The target is restriction endonuclease subunit S from Thiolapillus sp.

Target sequence: MPRLRFPEFREAGAWEEKKIEDYFSVRSSKRVLQKDWKTHGVPFYRTRELVSLYNNEPFSSEIFISEELFSEIAKKYGFPSEGDFLVSGVGTLGICYQVKAKDKFYFKDGNVLWYKQNGGIVSSFFYYCFHSDQIQNQILGQASISTVGTYTIQNAKVTKFLCPTVEKEQQKIAHCLSSLDEVIGLQAKKVQALKQHKKGLMQQLFP

Starting binder sequence: SEEYEELKREAREEIKELVAYGLDFDKIMLLAREDIEMNGVPGYSIEEFIKVVEEMARELLAEAAQ

Co-folded model of the target and the binder:
């Protein structure tokens, strides 16, 4: 049970233990071979693109697939859509990307997990839940002290967490935390602007 | 076929990356088996391809140990 709970949910019952597979189909993408990689078209994400998205950094390089290929894959196998998540399975563990409404992309098989939403959980709430210690410790606990860890589809399916079952509680938690993230983001932009201004002054004041 | 030979080349490249990450044989094969089972090997035996990937993993791990 959480140590803090909004007053209106005190009588809503205990949070329940859930698994990722209770709310998501965990899968990989349909394989796209390098012969079909293009310099333009529908973005095609690898683990490195996921890391860049997570860190709000530009891509070091970009790969695409044709509109025609994407349409064929999407029709037959589906594609990441709003409310789904991409999750790292190797290398940089414990990161995710929440798919947005206007996103159009496909992704490389193997090292990136796709959490396809089955319903029953608010995706914005799950974003914060994913970053909680209860989930993070399981993802990072797959790594041994002496070796690099992996986070497989099977590991993800059985990852457990306590979850409020009332949708309005999930929504309120997500709204609270996203409002804080928005303020944090605005402050970070102000700090960056001041740093750039200071850098400019230094360049103009000193020869 | 051309597609099968390309699949082998890509698998070797991917295993090489996993070796560079420091993954051991068991973890490499766990990831590879998952991907092969999910995507298949069109027109070829999954079991035969897994054995090919096992040999690749052993070769690349042995090379990295030198």
């Amino acid at each position: 049970m959480p140590r803090l709970r909004f007053p209106e949910f005190r009588e809503a019952g205990a949070w329940e233990e859930k698994k990722i597979e209770d709310y998501f189909s965990v899968r990989s993408s349909k394989r796209v071979l390098q012969k079909d990689w293009k310099t333009h078209g529908v973005p095609f994400y690898r683990t490195r693109e996921l890391v860049s998205l997570y860190n709000n950094e530009p891509f070091s390089s970009e790969i695409f697939i044709s509109e025609e290929l994407f349409s064929e894959i999407a029709k037959k196998y589906g594609f990441p859509s709003e409310g789904d998540f991409l999750v790292s399975g190797v290398g940089t563990l414990g990161i995710c990307y929440q798919v947005k409404a206007k996103d159009k992309f496909y992704f490389k098989d193997g090292n990136v997990l796709w959490y396809k939403q089955n319903g029953g959980i608010v995706s914005s709430f799950f974003y914060y839940c994913f970053h909680s210690d209860q989930i993070q410790n399981q993802i990072l606990g797959q790594a041994s002290i002496s070796t690099v860890g992996t986070y497989t589809i099977q590991n993800a399916k059985v990852t457990k967490f306590l979850c409020p079952t009332v949708e309005k509680e999930q929504q309120k938690i997500a709204h609270c935390l996203s409002s804080l993230d928005e303020v944090i983001g605005l402050q970070a932009k102000k700090v960056q602007a001041l740093k750039q201004h200071k850098k400019g002054l230094m360049q103009q004041l000193f020869p | 076929s051309e597609e099968y030979e390309e699949l082998k080349r890509e698998a070797r490249e991917e295993i090489k990356e996993l070796v560079a990450y420091g993954l051991d044989f068991d973890k490499i094969m766990l990831l590879a088996r998952e991907d092969i089972e999910m995507n298949g090997v069109p027109g070829y035996s999954i079991e035969e391809f897994i054995k090919v990937v096992e040999e690749m993993a052993r070769e690349l791990l042995a090379e990295a140990a030198q």

All the effects on binding described here, like the structures themselves, were computed by a prediction model; none was measured in a laboratory.

## D35K and N39K

The first design put lysine at two positions of the binder's second helix, D35K and N39K. It was strongly disfavored by the calculation, so the starting design remained the parent. In the parent, Asp35 formed a salt bridge with the target's Arg31 and packed against Asp109 and Gly110, while the Asn39 side chain hydrogen-bonded to the backbone of Ser29 and Arg31. The variant had no dependable modelled pose, so its new contacts are unknown. A likely reason is charge: two lysines would face a target loop that already carries Lys30 and Arg31.

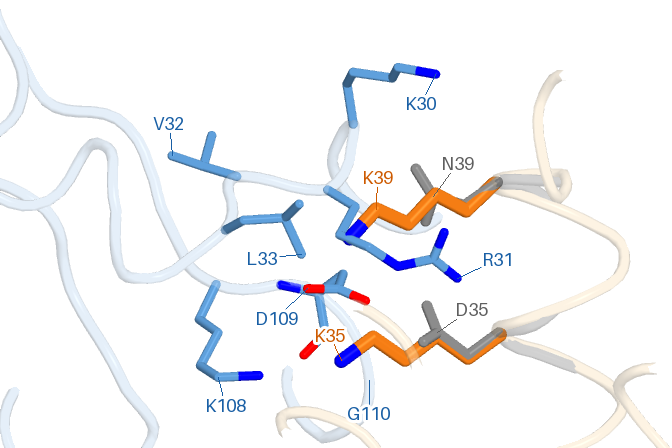
Close-up of D35K and N39K, with the variant laid onto the parent's pose; the old side chains are gray, the new ones orange, and target residues Lys30, Arg31, Val32, Leu33, Lys108, Asp109 and Gly110 blue. Each close-up shows one of several predicted models, with close polar atoms joined by dashes; the discussion ignores those that don't recur across predictions.

## E34Q and G40R

Next came E34Q, in the second helix, together with G40R, in the loop just after it. This pair was predicted to impair binding severely, and the parent was unchanged. Glu34 had packed on the target's Thr152 and Ile153, and its side chain had hydrogen-bonded to the backbone of Ile153 and Gln154. Gly40 had used its own backbone to hydrogen-bond to Arg31. Neither replacement could be placed reliably. Arginine at 40 would bring a bulky positive charge close to Arg31, which may have contributed, but the two changes cannot be separated.

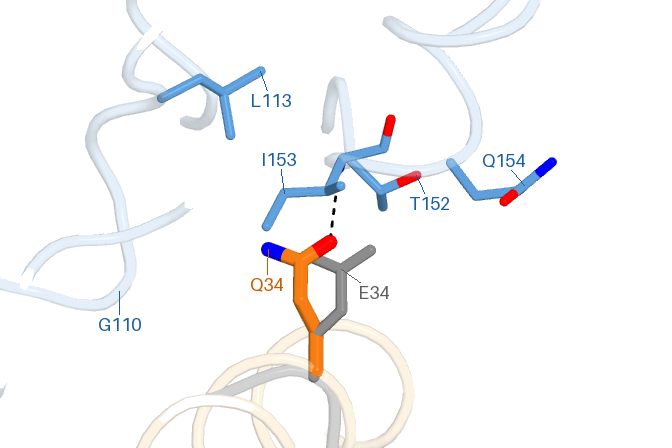
Close-up of E34Q with target residues Gly110, Leu113, Thr152, Ile153 and Gln154.

## E34Y

Here position 34 was changed alone, from glutamate to tyrosine. E34Y made a far poorer predicted binder than the parent, which again stayed in place. The change removed the carboxylate that had reached the backbone of the target's Ile153 and Gln154, and the model offered no trustworthy position for the new ring. Tyrosine is larger and uncharged, so it probably could not stand in for glutamate at this spot.

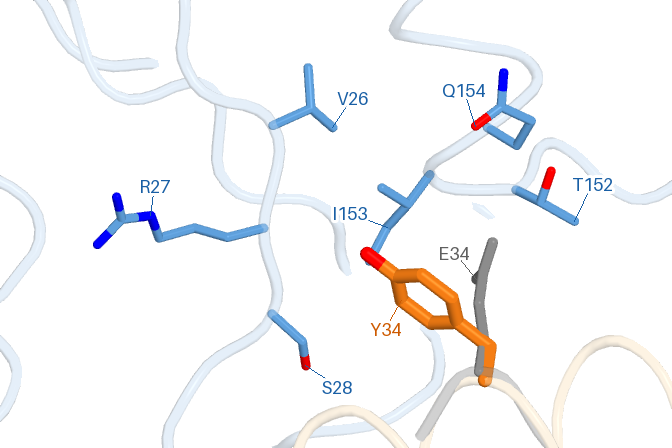
Close-up of E34Y, with the variant laid onto the parent's pose, and target residues Val26, Arg27, Ser28, Thr152, Ile153 and Gln154.

## E14N

E14N replaced a glutamate in the middle of the binder's first helix with asparagine. The change was computed to be highly favorable, and the design carrying it became the parent. Glu14 had paired with the target's Lys108 but also sat near Asp109, a residue of the same charge. Asn14 kept a hydrogen bond to Lys108 without carrying a charge. Nearby, the binder's Glu10 picked up a salt bridge with Lys108, although Glu10 and Glu13 lost contacts with Gln34. Relief of the repulsion from Asp109 plausibly accounts for part of the gain.

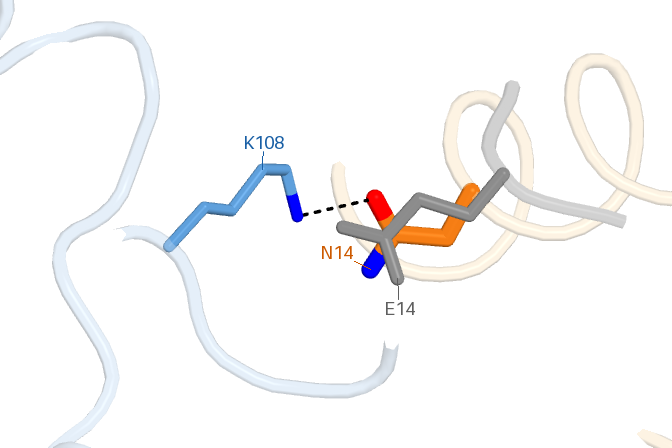
Close-up of E14N with target residue Lys108.

## N14F

The same position was then changed from asparagine to phenylalanine. N14F was heavily disfavored by the calculation, and Asn14 was retained. The ring packed on the target's Gly110, but the hydrogen bond to Lys108 disappeared, as did the salt bridge between the binder's Glu10 and Lys108. New contacts from Glu10 to Gln34 and from Glu17 to Asn111 did not make up the difference. The inference is that a large apolar side chain suits this polar, charged patch poorly.

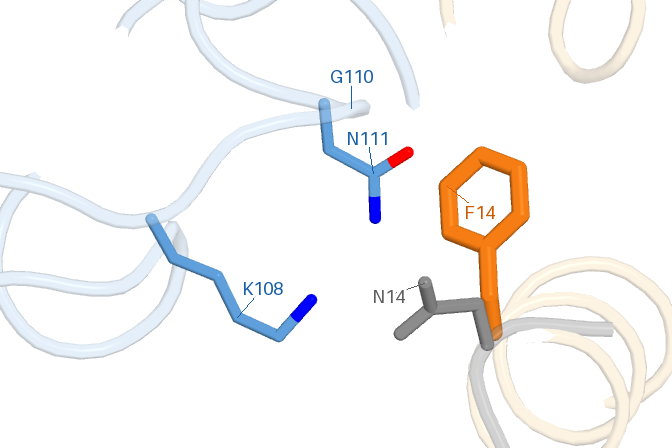
Close-up of N14F with target residues Lys108, Gly110 and Asn111.

## N39T

N39T was a single change near the end of the second helix. Binding was predicted to be much impaired, so Asn39 stayed in the parent. Its side chain had hydrogen-bonded to the backbone of the target's Ser29 and Arg31 while packing on Lys30 and Arg31. No reliable pose emerged with threonine. Threonine is polar too, but it is shorter and has no amide group, which may be what this loop needs.

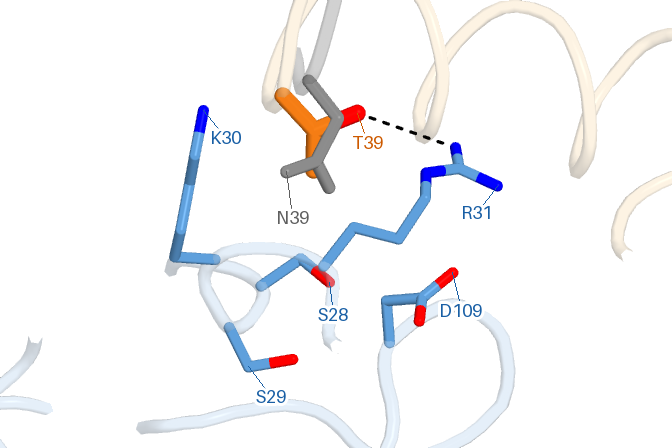
Close-up of N39T with target residues Ser28, Ser29, Lys30, Arg31 and Asp109.

## Y21F and D35E

This design combined two conservative changes: Y21F, at the end of the first helix, and D35E, in the second. Even so, it was a far poorer predicted binder, and neither change was kept. Phe21 packed on the target's Val90 and Gly91 just as Tyr21 had. Glu35 held the contacts with Asp109 and Gly110 and even gained a salt bridge with Arg31. The listed contacts therefore do not explain the result, nor do they show which change was responsible.

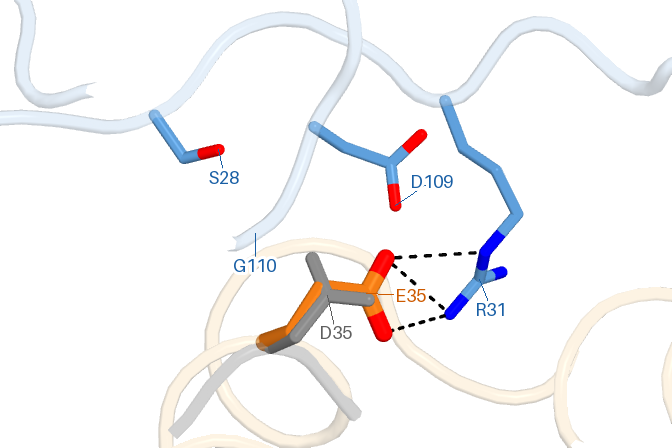
Close-up of D35E with target residues Ser28, Arg31, Asp109 and Gly110.

## E17K and Y21M

Two first-helix positions changed here: E17K and Y21M. The calculation strongly disfavored the pair, leaving the parent as it was. Glu17 had made only marginal contact with the target's Asn111, whereas Tyr21 had packed on Val90 and Gly91. Neither new side chain was confidently placed. Losing the aromatic ring at 21 is one possible cause, though the charge reversal at 17 could matter as much.

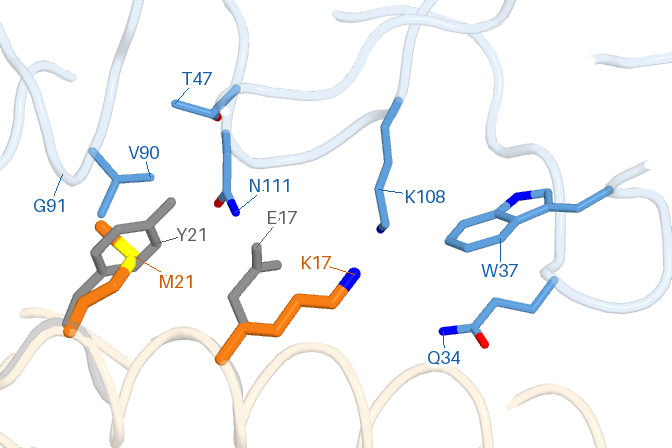
Close-up of Y21M and E17K, with the variant laid onto the parent's pose, and target residues Gln34, Trp37, Thr47, Val90, Gly91, Lys108 and Asn111.

## E10D and N39Q

E10D shortened an acidic side chain in the first helix, while N39Q lengthened an amide in the second. Together they were predicted to improve binding, and both were carried into the new parent. Gln39 reproduced the contacts of Asn39: hydrogen bonds to the backbone of the target's Ser29 and Arg31, and packing on Lys30 and Arg31. Asp10 still packed on Leu33 but lost the hydrogen bond to the Gln34 backbone and the salt bridge with Lys108. With so few contacts gained, the improvement is not explained by them, and the credit cannot be divided.

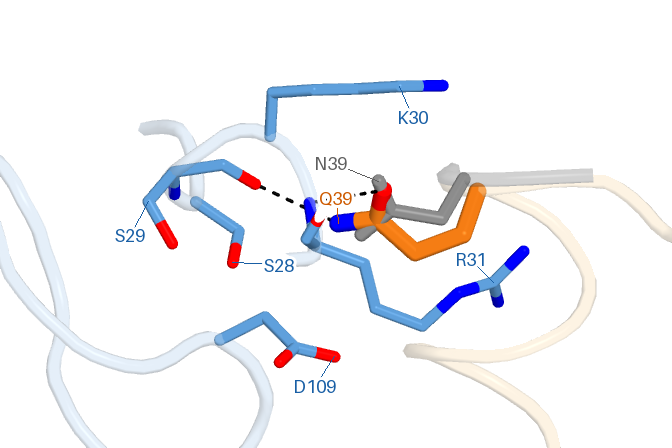
Close-up of N39Q with target residues Ser28, Ser29, Lys30, Arg31 and Asp109.

## L30E and E34F

In the second helix, L30E introduced a charge and E34F removed one. The result was computed to be very unfavorable, and the parent kept both original residues. Leu30 had packed on the target's Thr152. Glu34 had packed on Ile153 and hydrogen-bonded to the backbone of Ile153 and Gln154. The variant's pose could not be trusted. The swap probably put a charge where an apolar side chain was preferred and took one from where it was useful, but the two effects were not tested apart.

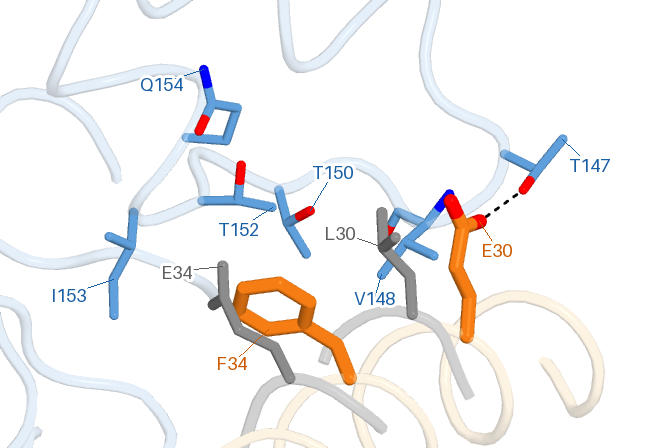
Close-up of E34F and L30E with target residues Thr147, Val148, Thr150, Thr152, Ile153 and Gln154.

## D10G and Q39R

D10G and Q39R revisited the two positions that had last changed in the parent. Their combination was predicted to bind far less well, so Asp10 and Gln39 stayed. Asp10 had packed on the target's Leu33, and Gln39 had held the backbone of Ser29 and Arg31. No dependable pose was found for either replacement. Arginine at 39 would set another positive charge beside Lys30 and Arg31, a plausible source of repulsion, while the share due to glycine remains unknown.

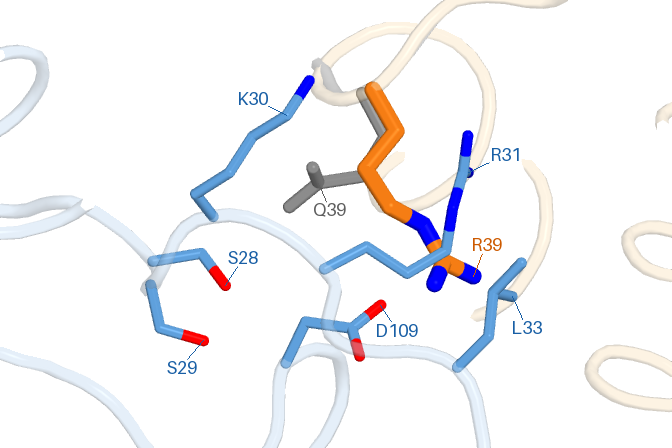
Close-up of Q39R, with the variant laid onto the parent's pose, and target residues Ser28, Ser29, Lys30, Arg31, Leu33 and Asp109.

## L30H and P42D

L30H altered the second helix, and P42D the loop beyond it. This was a poorer predicted binder, by a plain margin, and the parent stood. Asp42 formed a salt bridge with the target's Arg31, where Pro42 had hardly made contact. His30, however, nearly lost touch with Thr152. Elsewhere, the binder's Glu34 lost its hydrogen bond to the Ile153 backbone and Asp35 its contacts with Gly110. Swapping an apolar side chain for a more polar one at 30 may have cost more than the new salt bridge returned.

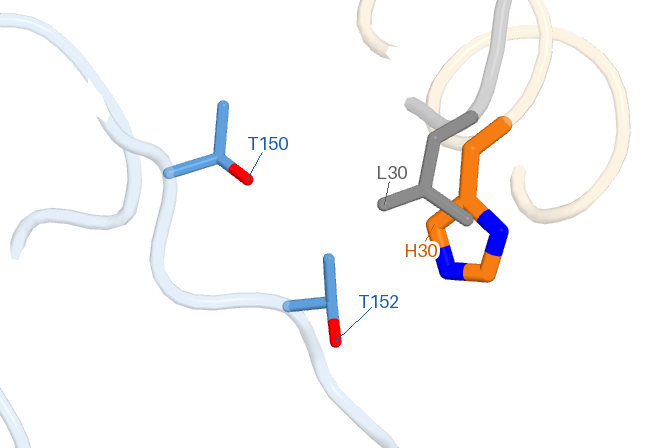
Close-up of L30H with target residues Thr150 and Thr152.

## E34P and Q39P

Two prolines went into the second helix, as E34P and Q39P. The calculation disfavored them by a wide margin, and the parent did not change. Both original side chains had hydrogen-bonded to target backbone, Glu34 at Ile153 and Gln154, and Gln39 at Ser29 and Arg31. Proline can make no such side-chain bonds and tends to disrupt helices, which fits the absence of a confident pose.

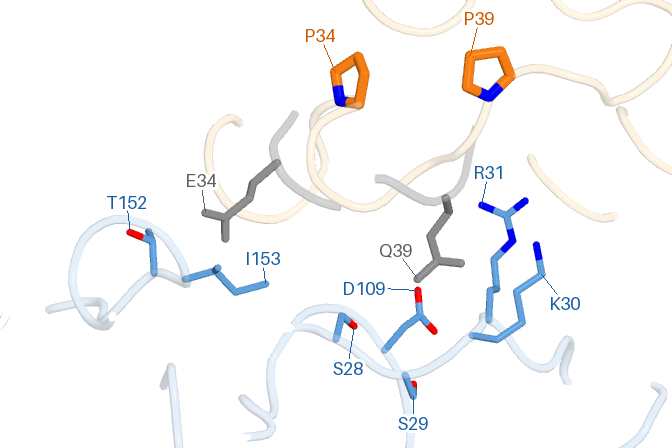
Close-up of Q39P and E34P, with the variant laid onto the parent's pose, and target residues Ser28, Ser29, Lys30, Arg31, Asp109, Thr152 and Ile153.

## L18M and L31V

L18M, in the first helix, and L31V, in the second, each exchanged one apolar side chain for another. The pair was favored by the calculation, and both changes joined the parent. Met18 packed on the target's Val90 and Asn111, which Leu18 had only grazed. Val31 kept the packing of Leu31 on Val90 and Thr150. The longer, flexible methionine may have filled space better, but the design does not isolate its contribution from that of valine.

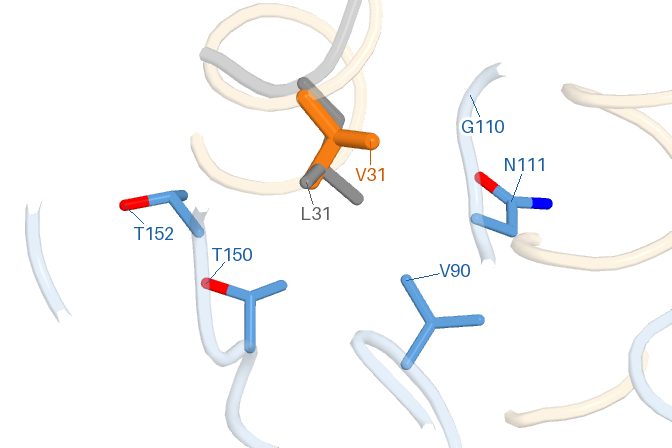
Close-up of L31V with target residues Val90, Gly110, Asn111, Thr150 and Thr152.

## E13P and E17Q

Both changes here, E13P and E17Q, fell in the first helix. Binding was predicted to be greatly impaired, and the parent retained both glutamates. Glu13 had packed on the target's Trp37, but Pro13 only skimmed Gln34. Glu17 had hydrogen-bonded to Thr47 and Asn111, but Gln17 kept just slight contact with Asn111. Contacts from Asp10 to Arg31 and from Asn14 to the Asp109 backbone also vanished. A proline in mid-helix may have disturbed these neighbors, although the effect of E17Q was not separated.

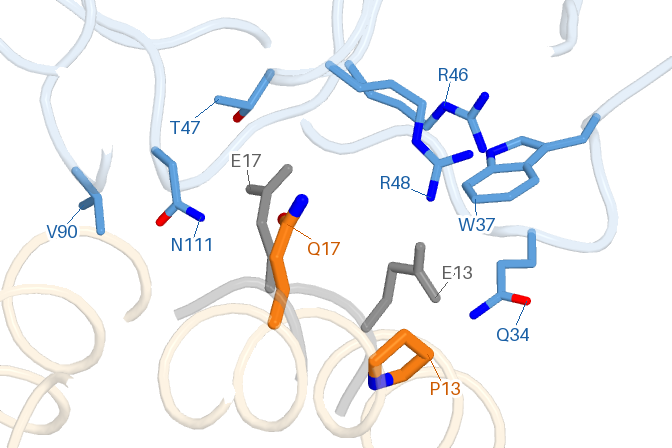
Close-up of E17Q and E13P with target residues Gln34, Trp37, Arg46, Thr47, Arg48, Val90 and Asn111.

## E6Q and L7Q

Near the start of the first helix, E6Q and L7Q introduced two glutamines. Together they were computed to be unfavorable, and neither was adopted. Gln6 still packed on the target's Lys35, and Gln7 exchanged packing on Arg31 for a hydrogen bond to it, plus packing on Leu33. Meanwhile, the binder's Arg9, Asp10 and Glu13 lost contacts with Gln34, Arg31 and Trp37. Losing the negative charge of Glu6 near Lys35 may have weakened this end of the interface.

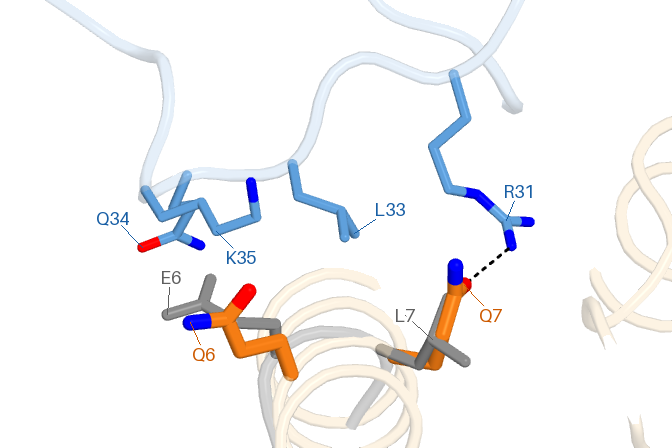
Close-up of L7Q and E6Q with target residues Arg31, Leu33, Gln34 and Lys35.

## The best design

The best predicted binder was the parent from L18M and L31V. It differs from the starting design by E10D, E14N, L18M, L31V and N39Q, and is strongly favored over it by the calculation.

Final binder sequence: SEEYEELKRDARENIKEMVAYGLDFDKIMLVAREDIEMQGVPGYSIEEFIKVVEEMARELLAEAAQ

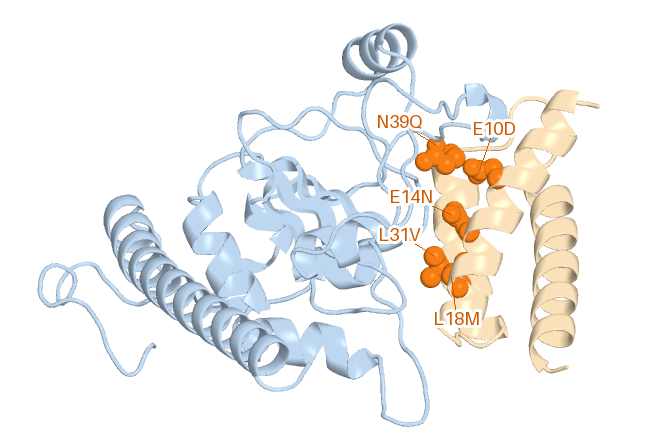
The whole final complex, with the target pale blue, the binder pale orange, and the side chains that differ from the start shown as orange spheres.

## What this target wants from a binder

The predictions favor two helices with distinct tasks. Position 14, facing Lys108 and Asp109, has the clearest evidence, because it was changed alone each time: a small, polar, uncharged asparagine was preferred to both glutamate and phenylalanine.

At 34, glutamate is favored for its reach to the backbone of Ile153 and Gln154. Tyrosine failed there by itself in the predictions, and glutamine, phenylalanine and proline did so in company. At 39, an amide side chain suits the backbone of Ser29 and Arg31. Asparagine and glutamine both served, threonine alone did not, and lysine, arginine and proline fared badly in pairs.

Other preferences are less certain because changes came together. Keep leucine at 30, against Thr152, and apolar side chains at 18 and 31, near Val90. Tyr21 and Asp35 are best left alone, since even their close relatives did poorly as a pair. Acidic residues at 6, 10, 13 and 17 accompany the best prediction, as does leucine at 7.

Above all, avoid adding positive charge beside Lys30 and Arg31, proline within the helices, and bulky apolar groups at 14 or 34.